Nanobody variants against a Flavobacteriaceae DUF7793 protein

The target is a DUF7793 domain-containing protein from Flavobacteriaceae, and the sequence here may be a single domain of it. Its site spans helices and loops, mixing hydrophobic side chains with polar and charged ones.

Target sequence: MNGIGHTKHAKFWIKNEILHCTYNEIKLLDLATAQSIVRDRLQFQQEVSYPVFCDIRNVMSWEKAARDYLAKNGSVLAKAVAIYDDRHIAEVMSKFYLNKNKPLVPSKLFNNYYEAIEFLNQFL

Starting nanobody (VHH): EVQLVESGGGVVQPGGSLRLSCAASGFTVSSYAMAWYRQAAGIERELIASIFRSGDTLYVDSVKGRFTISRDNSENTMYLQMNSLRAEDTGLYYCARFRTGSDYRSYWGQGTLVTVSS

This is the structural model for those sequences.
Amino acid sequence: MNGIGHTKHAKFWIKNEILHCTYNEIKLLDLATAQSIVRDRLQFQQEVSYPVFCDIRNVMSWEKAARDYLAKNGSVLAKAVAIYDDRHIAEVMSKFYLNKNKPLVPSKLFNNYYEAIEFLNQFL
Amino acid sequence: EVQLVESGGGVVQPGGSLRLSCAASGFTVSSYAMAWYRQAAGIERELIASIFRSGDTLYVDSVKGRFTISRDNSENTMYLQMNSLRAEDTGLYYCARFRTGSDYRSYWGQGTLVTVSS
């Protein structure tokens, strides 16, 4: 299970023991889509935990219910989570994490790919 | 010691029902995300349902509407109610406890066999 897993809403692959998750183009990510992405990730990972790199640059907007769902349930089988977004929305997401939800695993928002990978490498 | 013991498997006709149990020891079932997997002959284990610490549930499309995952904290047991069983549901059913963070491994039971045949 080391090739690219293409699903309706995301692509998954493992590189250097880091699970990469790139969201597809999504204008509004709703609750059903968030649930589908979590399901597809768990199916791709089977039973193995990884540090998870989430590239969300292709998502234009997020329904609140979807964000809440991911905050509650999205870290299953994750050793740590790096969220990658080099757009201005990254500041909004960072403020949200600081004020609303304590992450269940080490989690950070990044606008630089190599810094995200360096963070995740601490959890191998 | 963390242990998971599955039970409730058996032989059933198509359209029938079974209830699988996953008795847990060494941890509290409500404190962890847990799941059911199944393994058909010659195929990798596949996720079929999860119950998260929050109580939210997740099902794969092939079982959605037919299977129900639940847990009973007083019995420290997770369940899978399987209705409208089909031949393709045949396989070994495993329960699993997940851990997030630095823990590398899930804990597994030994599996319980479900056979759906005429």

The starting binder meets the site with both its CDR loops and its framework. Residues are numbered sequentially along each chain, not by an antibody scheme. All structures are computer models, and every effect on binding is predicted from them rather than measured.

Trial 1. What does F52Y/Y104R do, given that the binder's F52 in CDR2 rests on target L42, N73 and V76, while its Y104 in CDR3 has no steady contact? Result: The pair is predicted to impair binding, and the variant has no reliable pose. An added hydroxyl may be unwelcome in the largely hydrophobic spot that F52 occupies, though the two edits cannot be judged separately.

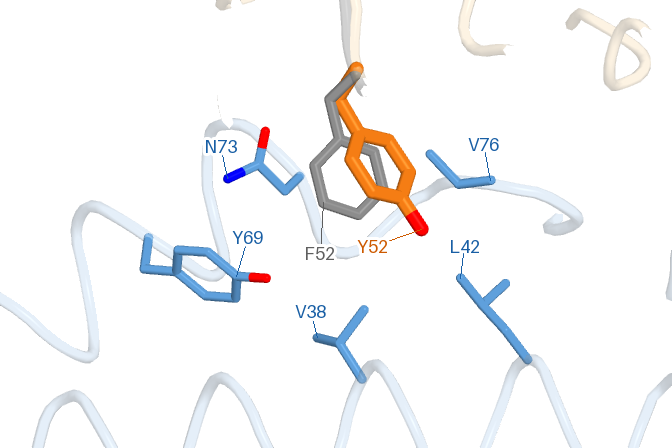
F52Y, with the old side chain in gray, the new one in orange and target residues V38, L42, Y69, N73 and V76 in blue. Only one of the repeated predictions is pictured each time, with dashes for its possible hydrogen bonds; only those that persist from model to model count as bonds in the text.

Trial 2. How does F52V/R53Y fare, replacing that same ring and its CDR2 neighbour, which lies against target L104? Result: Predicted affinity falls. The new contacts are uncertain, but valine may be too short to cover target L42 and V76, and the tyrosine could also play a part.

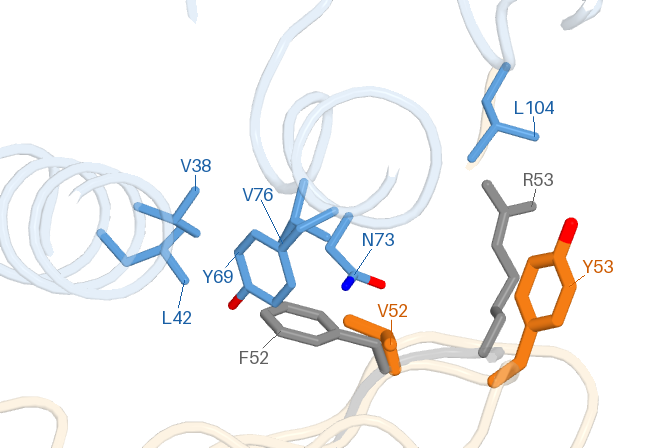
F52V/R53Y with target residues including L42, N73, V76 and L104.

Trial 3. The binder's A33 in CDR1 sits against target V76, and its S106 in CDR3 grazes target E47 and L77. What follows from A33W/S106H? Result: These edits are expected to hurt, and no dependable binding arrangement emerges. Both put rings in place of small side chains, so crowding at either position is plausible.

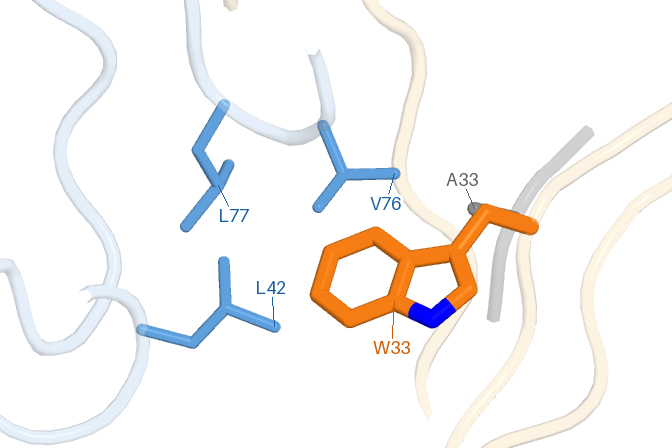
A33W beside target L42, V76 and L77.

Trial 4. In CDR2, D56 forms a salt bridge with target K72 and a hydrogen bond with target N73, which the binder's F52 also touches. What about F52I/D56T? Result: The combination is predicted to be deleterious, with the binder's placement unresolved. Isoleucine is hydrophobic but lacks a flat ring, and threonine has no charge to pair with lysine, so either loss could matter.

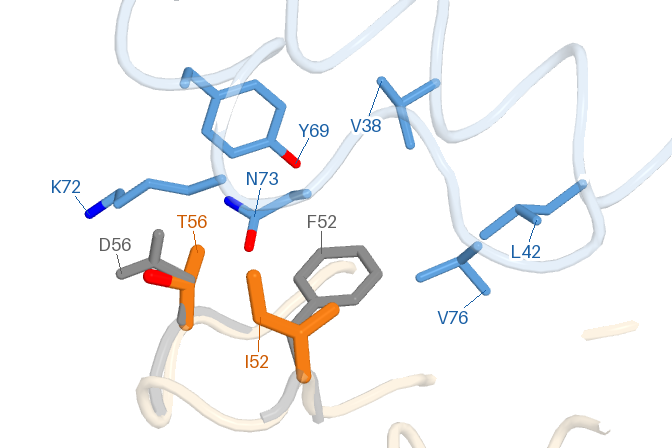
F52I/D56T with target residues including L42, K72, N73 and V76.

Trial 5. What happens with S54E alone, at a CDR2 serine that hydrogen-bonds to target N73? Result: This edit is predicted to impair binding. It yields no trustworthy pose, even though target K72 offers a positive charge nearby. The likely reading is that a short hydroxyl side chain fits beside target N73 better than a long acidic one.

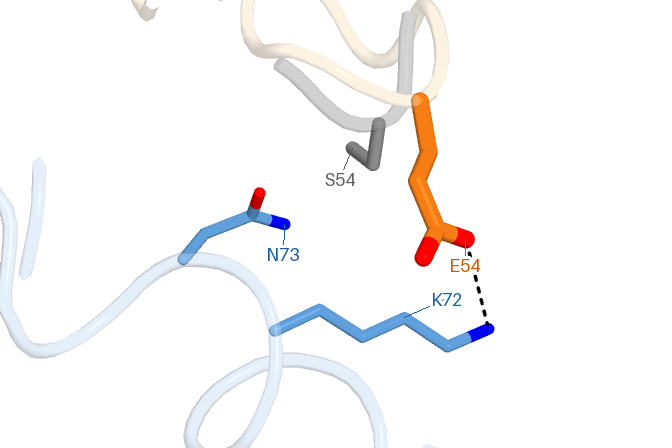
S54E beside target K72 and N73.

Trial 6. What is the effect of D56N/G101S, which changes the binder's partner for target K72 and N73 along with a CDR3 glycine that brushes target V105? Result: Predicted affinity falls, and the interface cannot be modelled with confidence. Asparagine is close to aspartate in shape but cannot form a salt bridge, which suggests a role for the charge without clearing G101S.

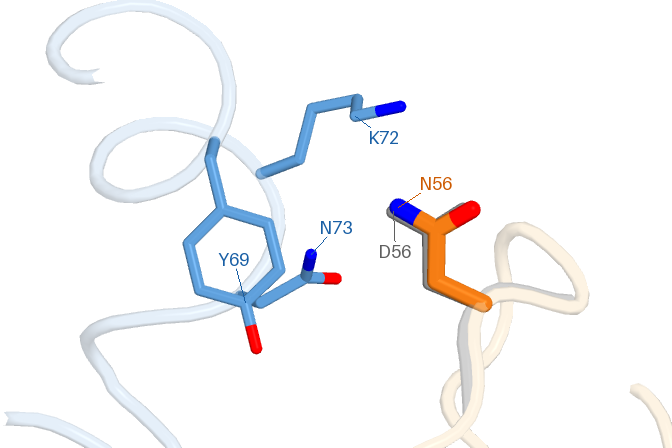
D56N beside target Y69, K72 and N73.

Trial 7. The binder's L58 in CDR2 leans on V38 and R39 in a target helix. How does L58I compare? Result: The swap is expected to hurt. No firm pose shows why, but the two side chains match in size and are both hydrophobic, so branching closer to the backbone may fit this surface less well.

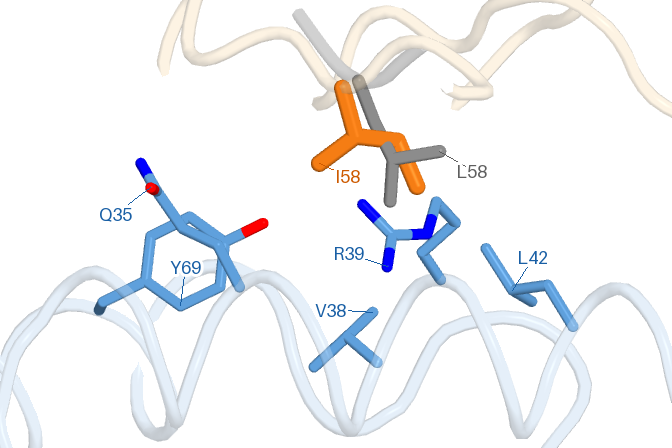
L58I with target Q35, V38, R39, L42 and Y69.

Trial 8. What comes of D56S/G101S, placing serines at the binder positions that pair with target K72 and N73 and skim target V105? Result: The edits are predicted to be deleterious, and their contacts remain undefined. Serine can form hydrogen bonds but lacks aspartate's reach and charge, a plausible cost that is again entangled with G101S.

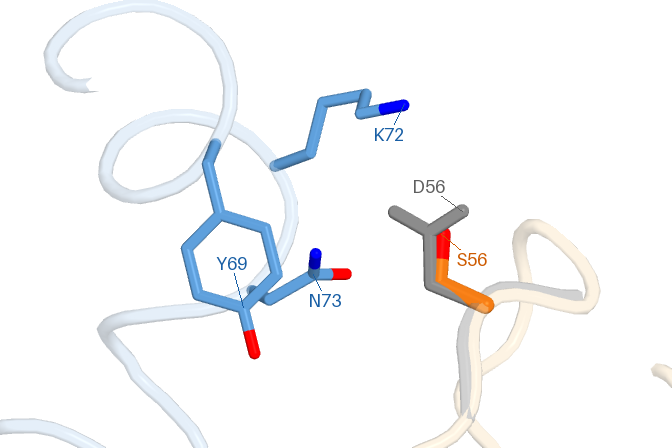
D56S beside target Y69, K72 and N73.

Trial 9. How does D56N/Y59V do, changing the binder's salt-bridging aspartate and a CDR2 tyrosine in light contact with target R39? Result: This pair is predicted to impair binding and gives no settled pose. Each variant so far that gives up D56 ranks below the start, which points toward its charge, although none changes it alone.

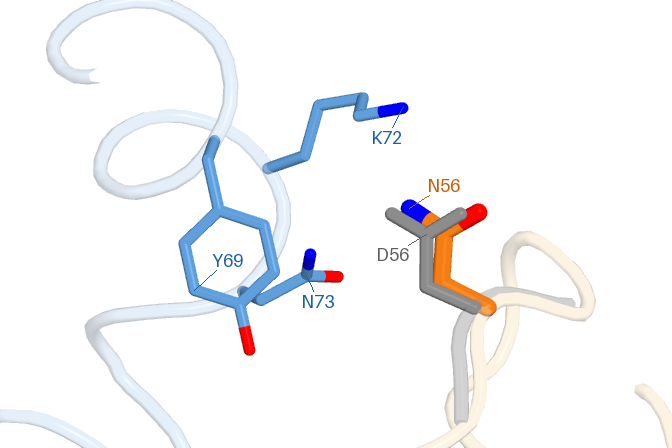
D56N with target residues Y69, K72 and N73.

Trial 10. What does Y59L/Y104R bring, where the binder's Y59 only grazes target R39 and its Y104 has no lasting contact? Result: Predicted affinity rises, and both edits are carried forward in the best design so far. The new L59 still only grazes target R39, and R104 finds no steady partner. The contacts do not explain the gain, and neither edit can be credited alone.

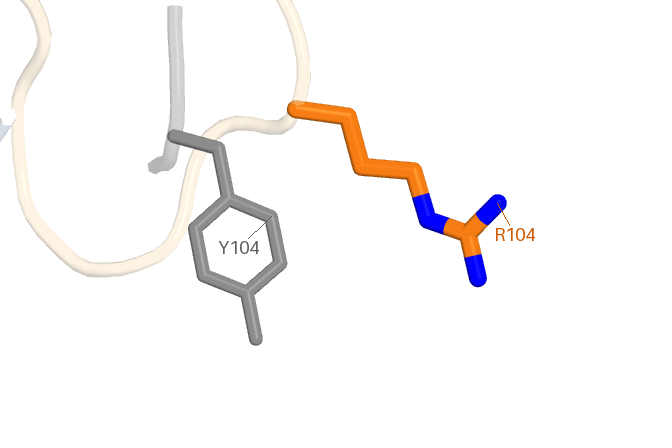
Y104R, with no target residue near enough to be drawn.

Trial 11. In the best design so far, F52 still covers target L42, N73 and V76, and D56 still engages target K72 and N73. What does F52I/D56Q do? Result: Predicted affinity falls sharply, and the binder cannot be placed reliably. Losing the aromatic face, the negative charge or both probably undermines the hold of CDR2 on the target helices.

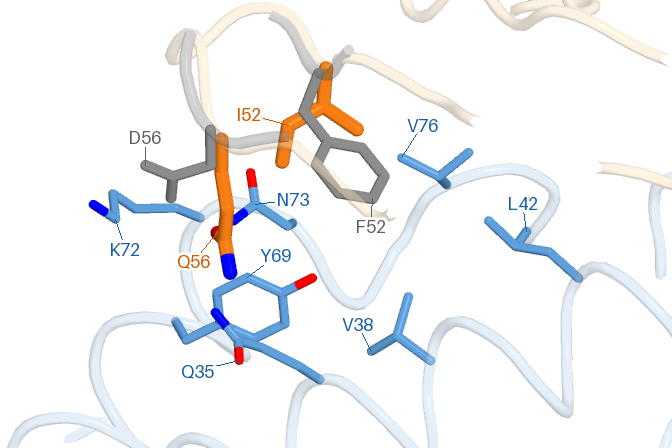
F52I/D56Q with target residues including L42, Y69, K72, N73 and V76.

Trial 12. What about A33I/G101H, at the CDR1 alanine against target V76 and the CDR3 glycine that now lightly touches target K79? Result: The pair is expected to hurt a great deal. No convincing pose is found. Both side chains grow, so either could crowd the target, and losing glycine might also reshape CDR3.

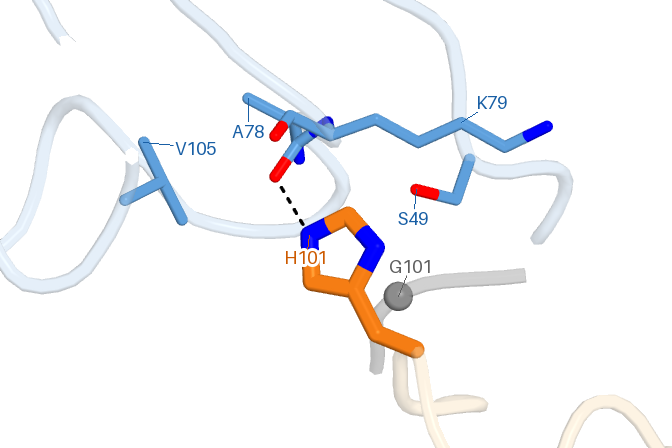
G101H with target S49, A78, K79 and V105.

Trial 13. The binder's S54 now rests against target K72 as well as hydrogen-bonding to target N73. How does S54N fare? Result: This single edit is predicted to be strongly deleterious and leaves the pose in doubt. Asparagine, like the glutamate tried earlier, is polar but larger than serine, so the position seems to need small size as well as hydrogen bonding.

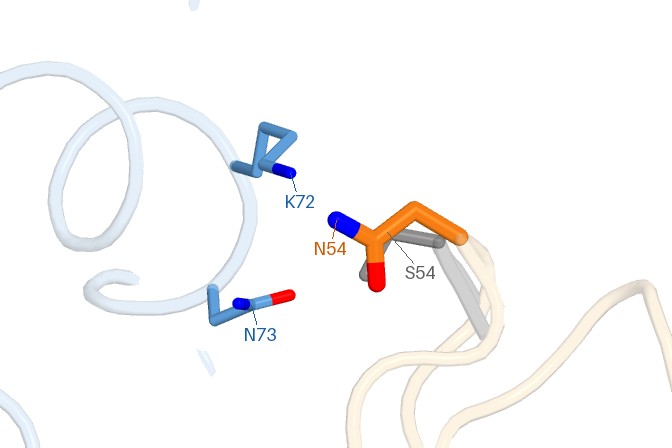
S54N beside target K72 and N73.

Trial 14. What happens with A33V/F52V, where both binder residues touch target V76 and F52 also reaches target L42 and N73? Result: The edits are predicted to impair binding severely, with no clear interface to inspect. Added bulk at position 33 apparently does not make up for the missing ring, and it may carry a cost of its own.

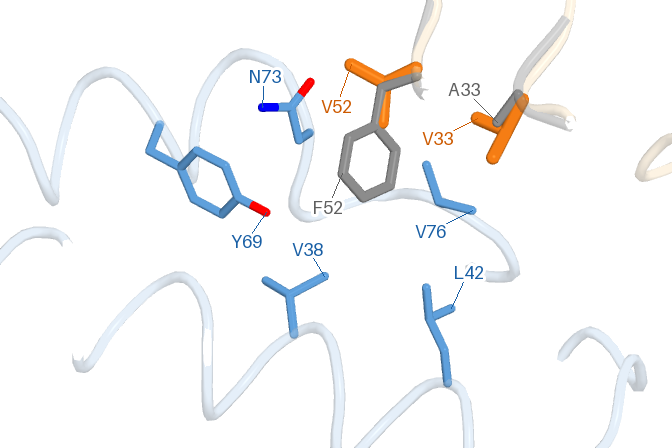
A33V/F52V with target V38, L42, Y69, N73 and V76.

Trial 15. What is the effect of F52Y/L58W, enlarging the CDR2 residues that lie on target L42, N73 and V76 and on target V38 and R39? Result: The pair is predicted to be roughly neutral and is not carried forward. The binder adopts a different pose: Y52 hydrogen-bonds to the backbone of target K79 and rests on target F123, while W58 meets target V105 and P106. The similar ranking therefore does not show that the larger rings fit the original site.

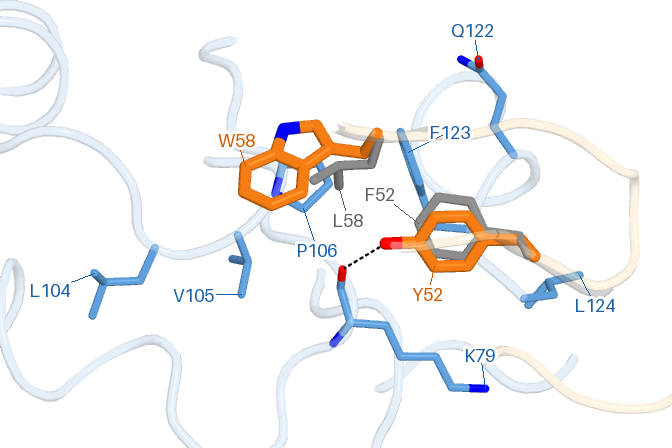
F52Y/L58W with target residues including K79, V105, P106 and F123.

Trial 16. In CDR3, R99 brushes target S49 and L77, and R104 has no steady contact. What does R99G/R104Y do, returning position 104 to its starting tyrosine? Result: These edits are predicted to improve binding, and both join the best design so far. Binder Y104 makes a backbone hydrogen bond to target S49 and lies against target K79, while G99 only skims target L77. The binder's unedited S106 gains a hydrogen bond to the backbone of target E47. Glycine may let the loop settle closer, and shedding positive charge near target K79 may help, but the shares of the two edits are unknown.

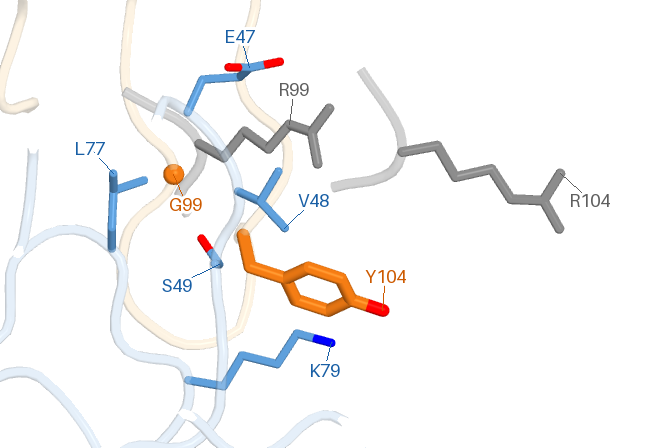
R99G/R104Y with target E47, V48, S49, L77 and K79.

Trial 17. How does G101P fare, at a CDR3 glycine now in glancing contact with target L104 and V105? Result: The edit is predicted to be beneficial and is kept. The proline sits against target V105. Its compact ring probably supplies hydrophobic contact that glycine cannot, and it may also steady the loop.

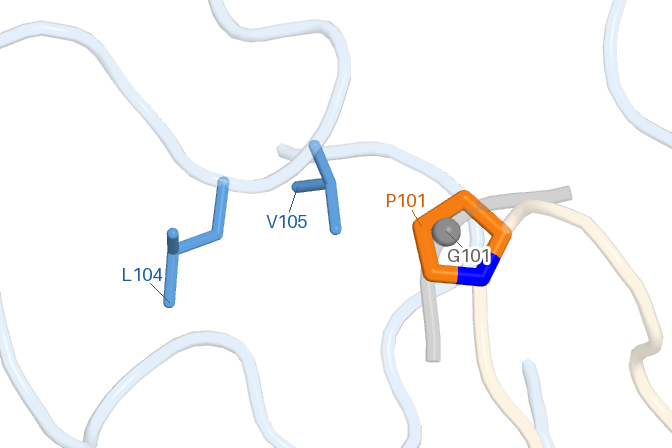
G101P beside target L104 and V105.

The best design overall comes from trial 17 and differs from the start by Y59L/R99G/G101P. Its predicted binding ranks far above that of the start, and its modelled interface is moderately confident.

Final sequence: EVQLVESGGGVVQPGGSLRLSCAASGFTVSSYAMAWYRQAAGIERELIASIFRSGDTLLVDSVKGRFTISRDNSENTMYLQMNSLRAEDTGLYYCARFGTPSDYRSYWGQGTLVTVSS

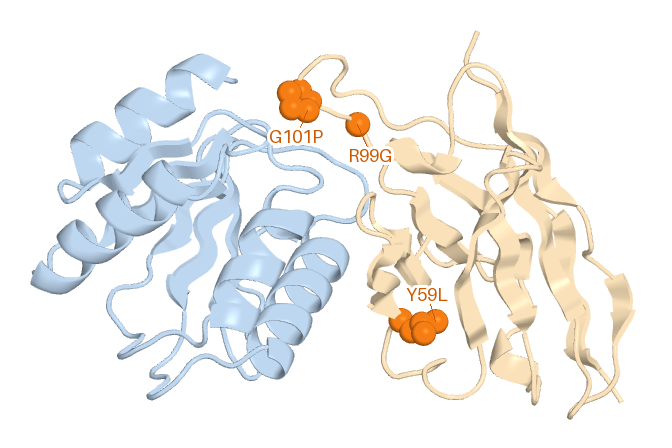
The whole final complex, with the target in pale blue, the binder in pale orange and the side chains that differ from the start as orange spheres.

What does this target want from a binder? The predictions favor a CDR2 closely matched to its helices: phenylalanine at 52 over target L42, N73 and V76, a small serine at 54 bonding to target N73, aspartate at 56 pairing with target K72, and leucine at 58 against target R39. Single edits support the choices at 54 and 58, whereas the case for 52 and 56 rests on paired edits.

In CDR3, the predictions favor proline at 101 against target V105 and, as a pair, glycine at 99 with tyrosine at 104, whose side chain meets target K79. Binder F98 covers target V76 and L77, and binder S106 bonds to the backbone of target E47. The framework contributes too, though no trial tests it: Y37 meets target Q46 and E47, L47 meets target L42 and Q43, V60 meets target Q43, W108 meets target E47, and D61 forms a salt bridge with target R39.

The predictions argue against larger polar side chains at binder position 54 and isoleucine at 58. Less directly, they also disfavor trading the ring at 52 for an aliphatic side chain, removing the charge at 56 and adding bulk at 33.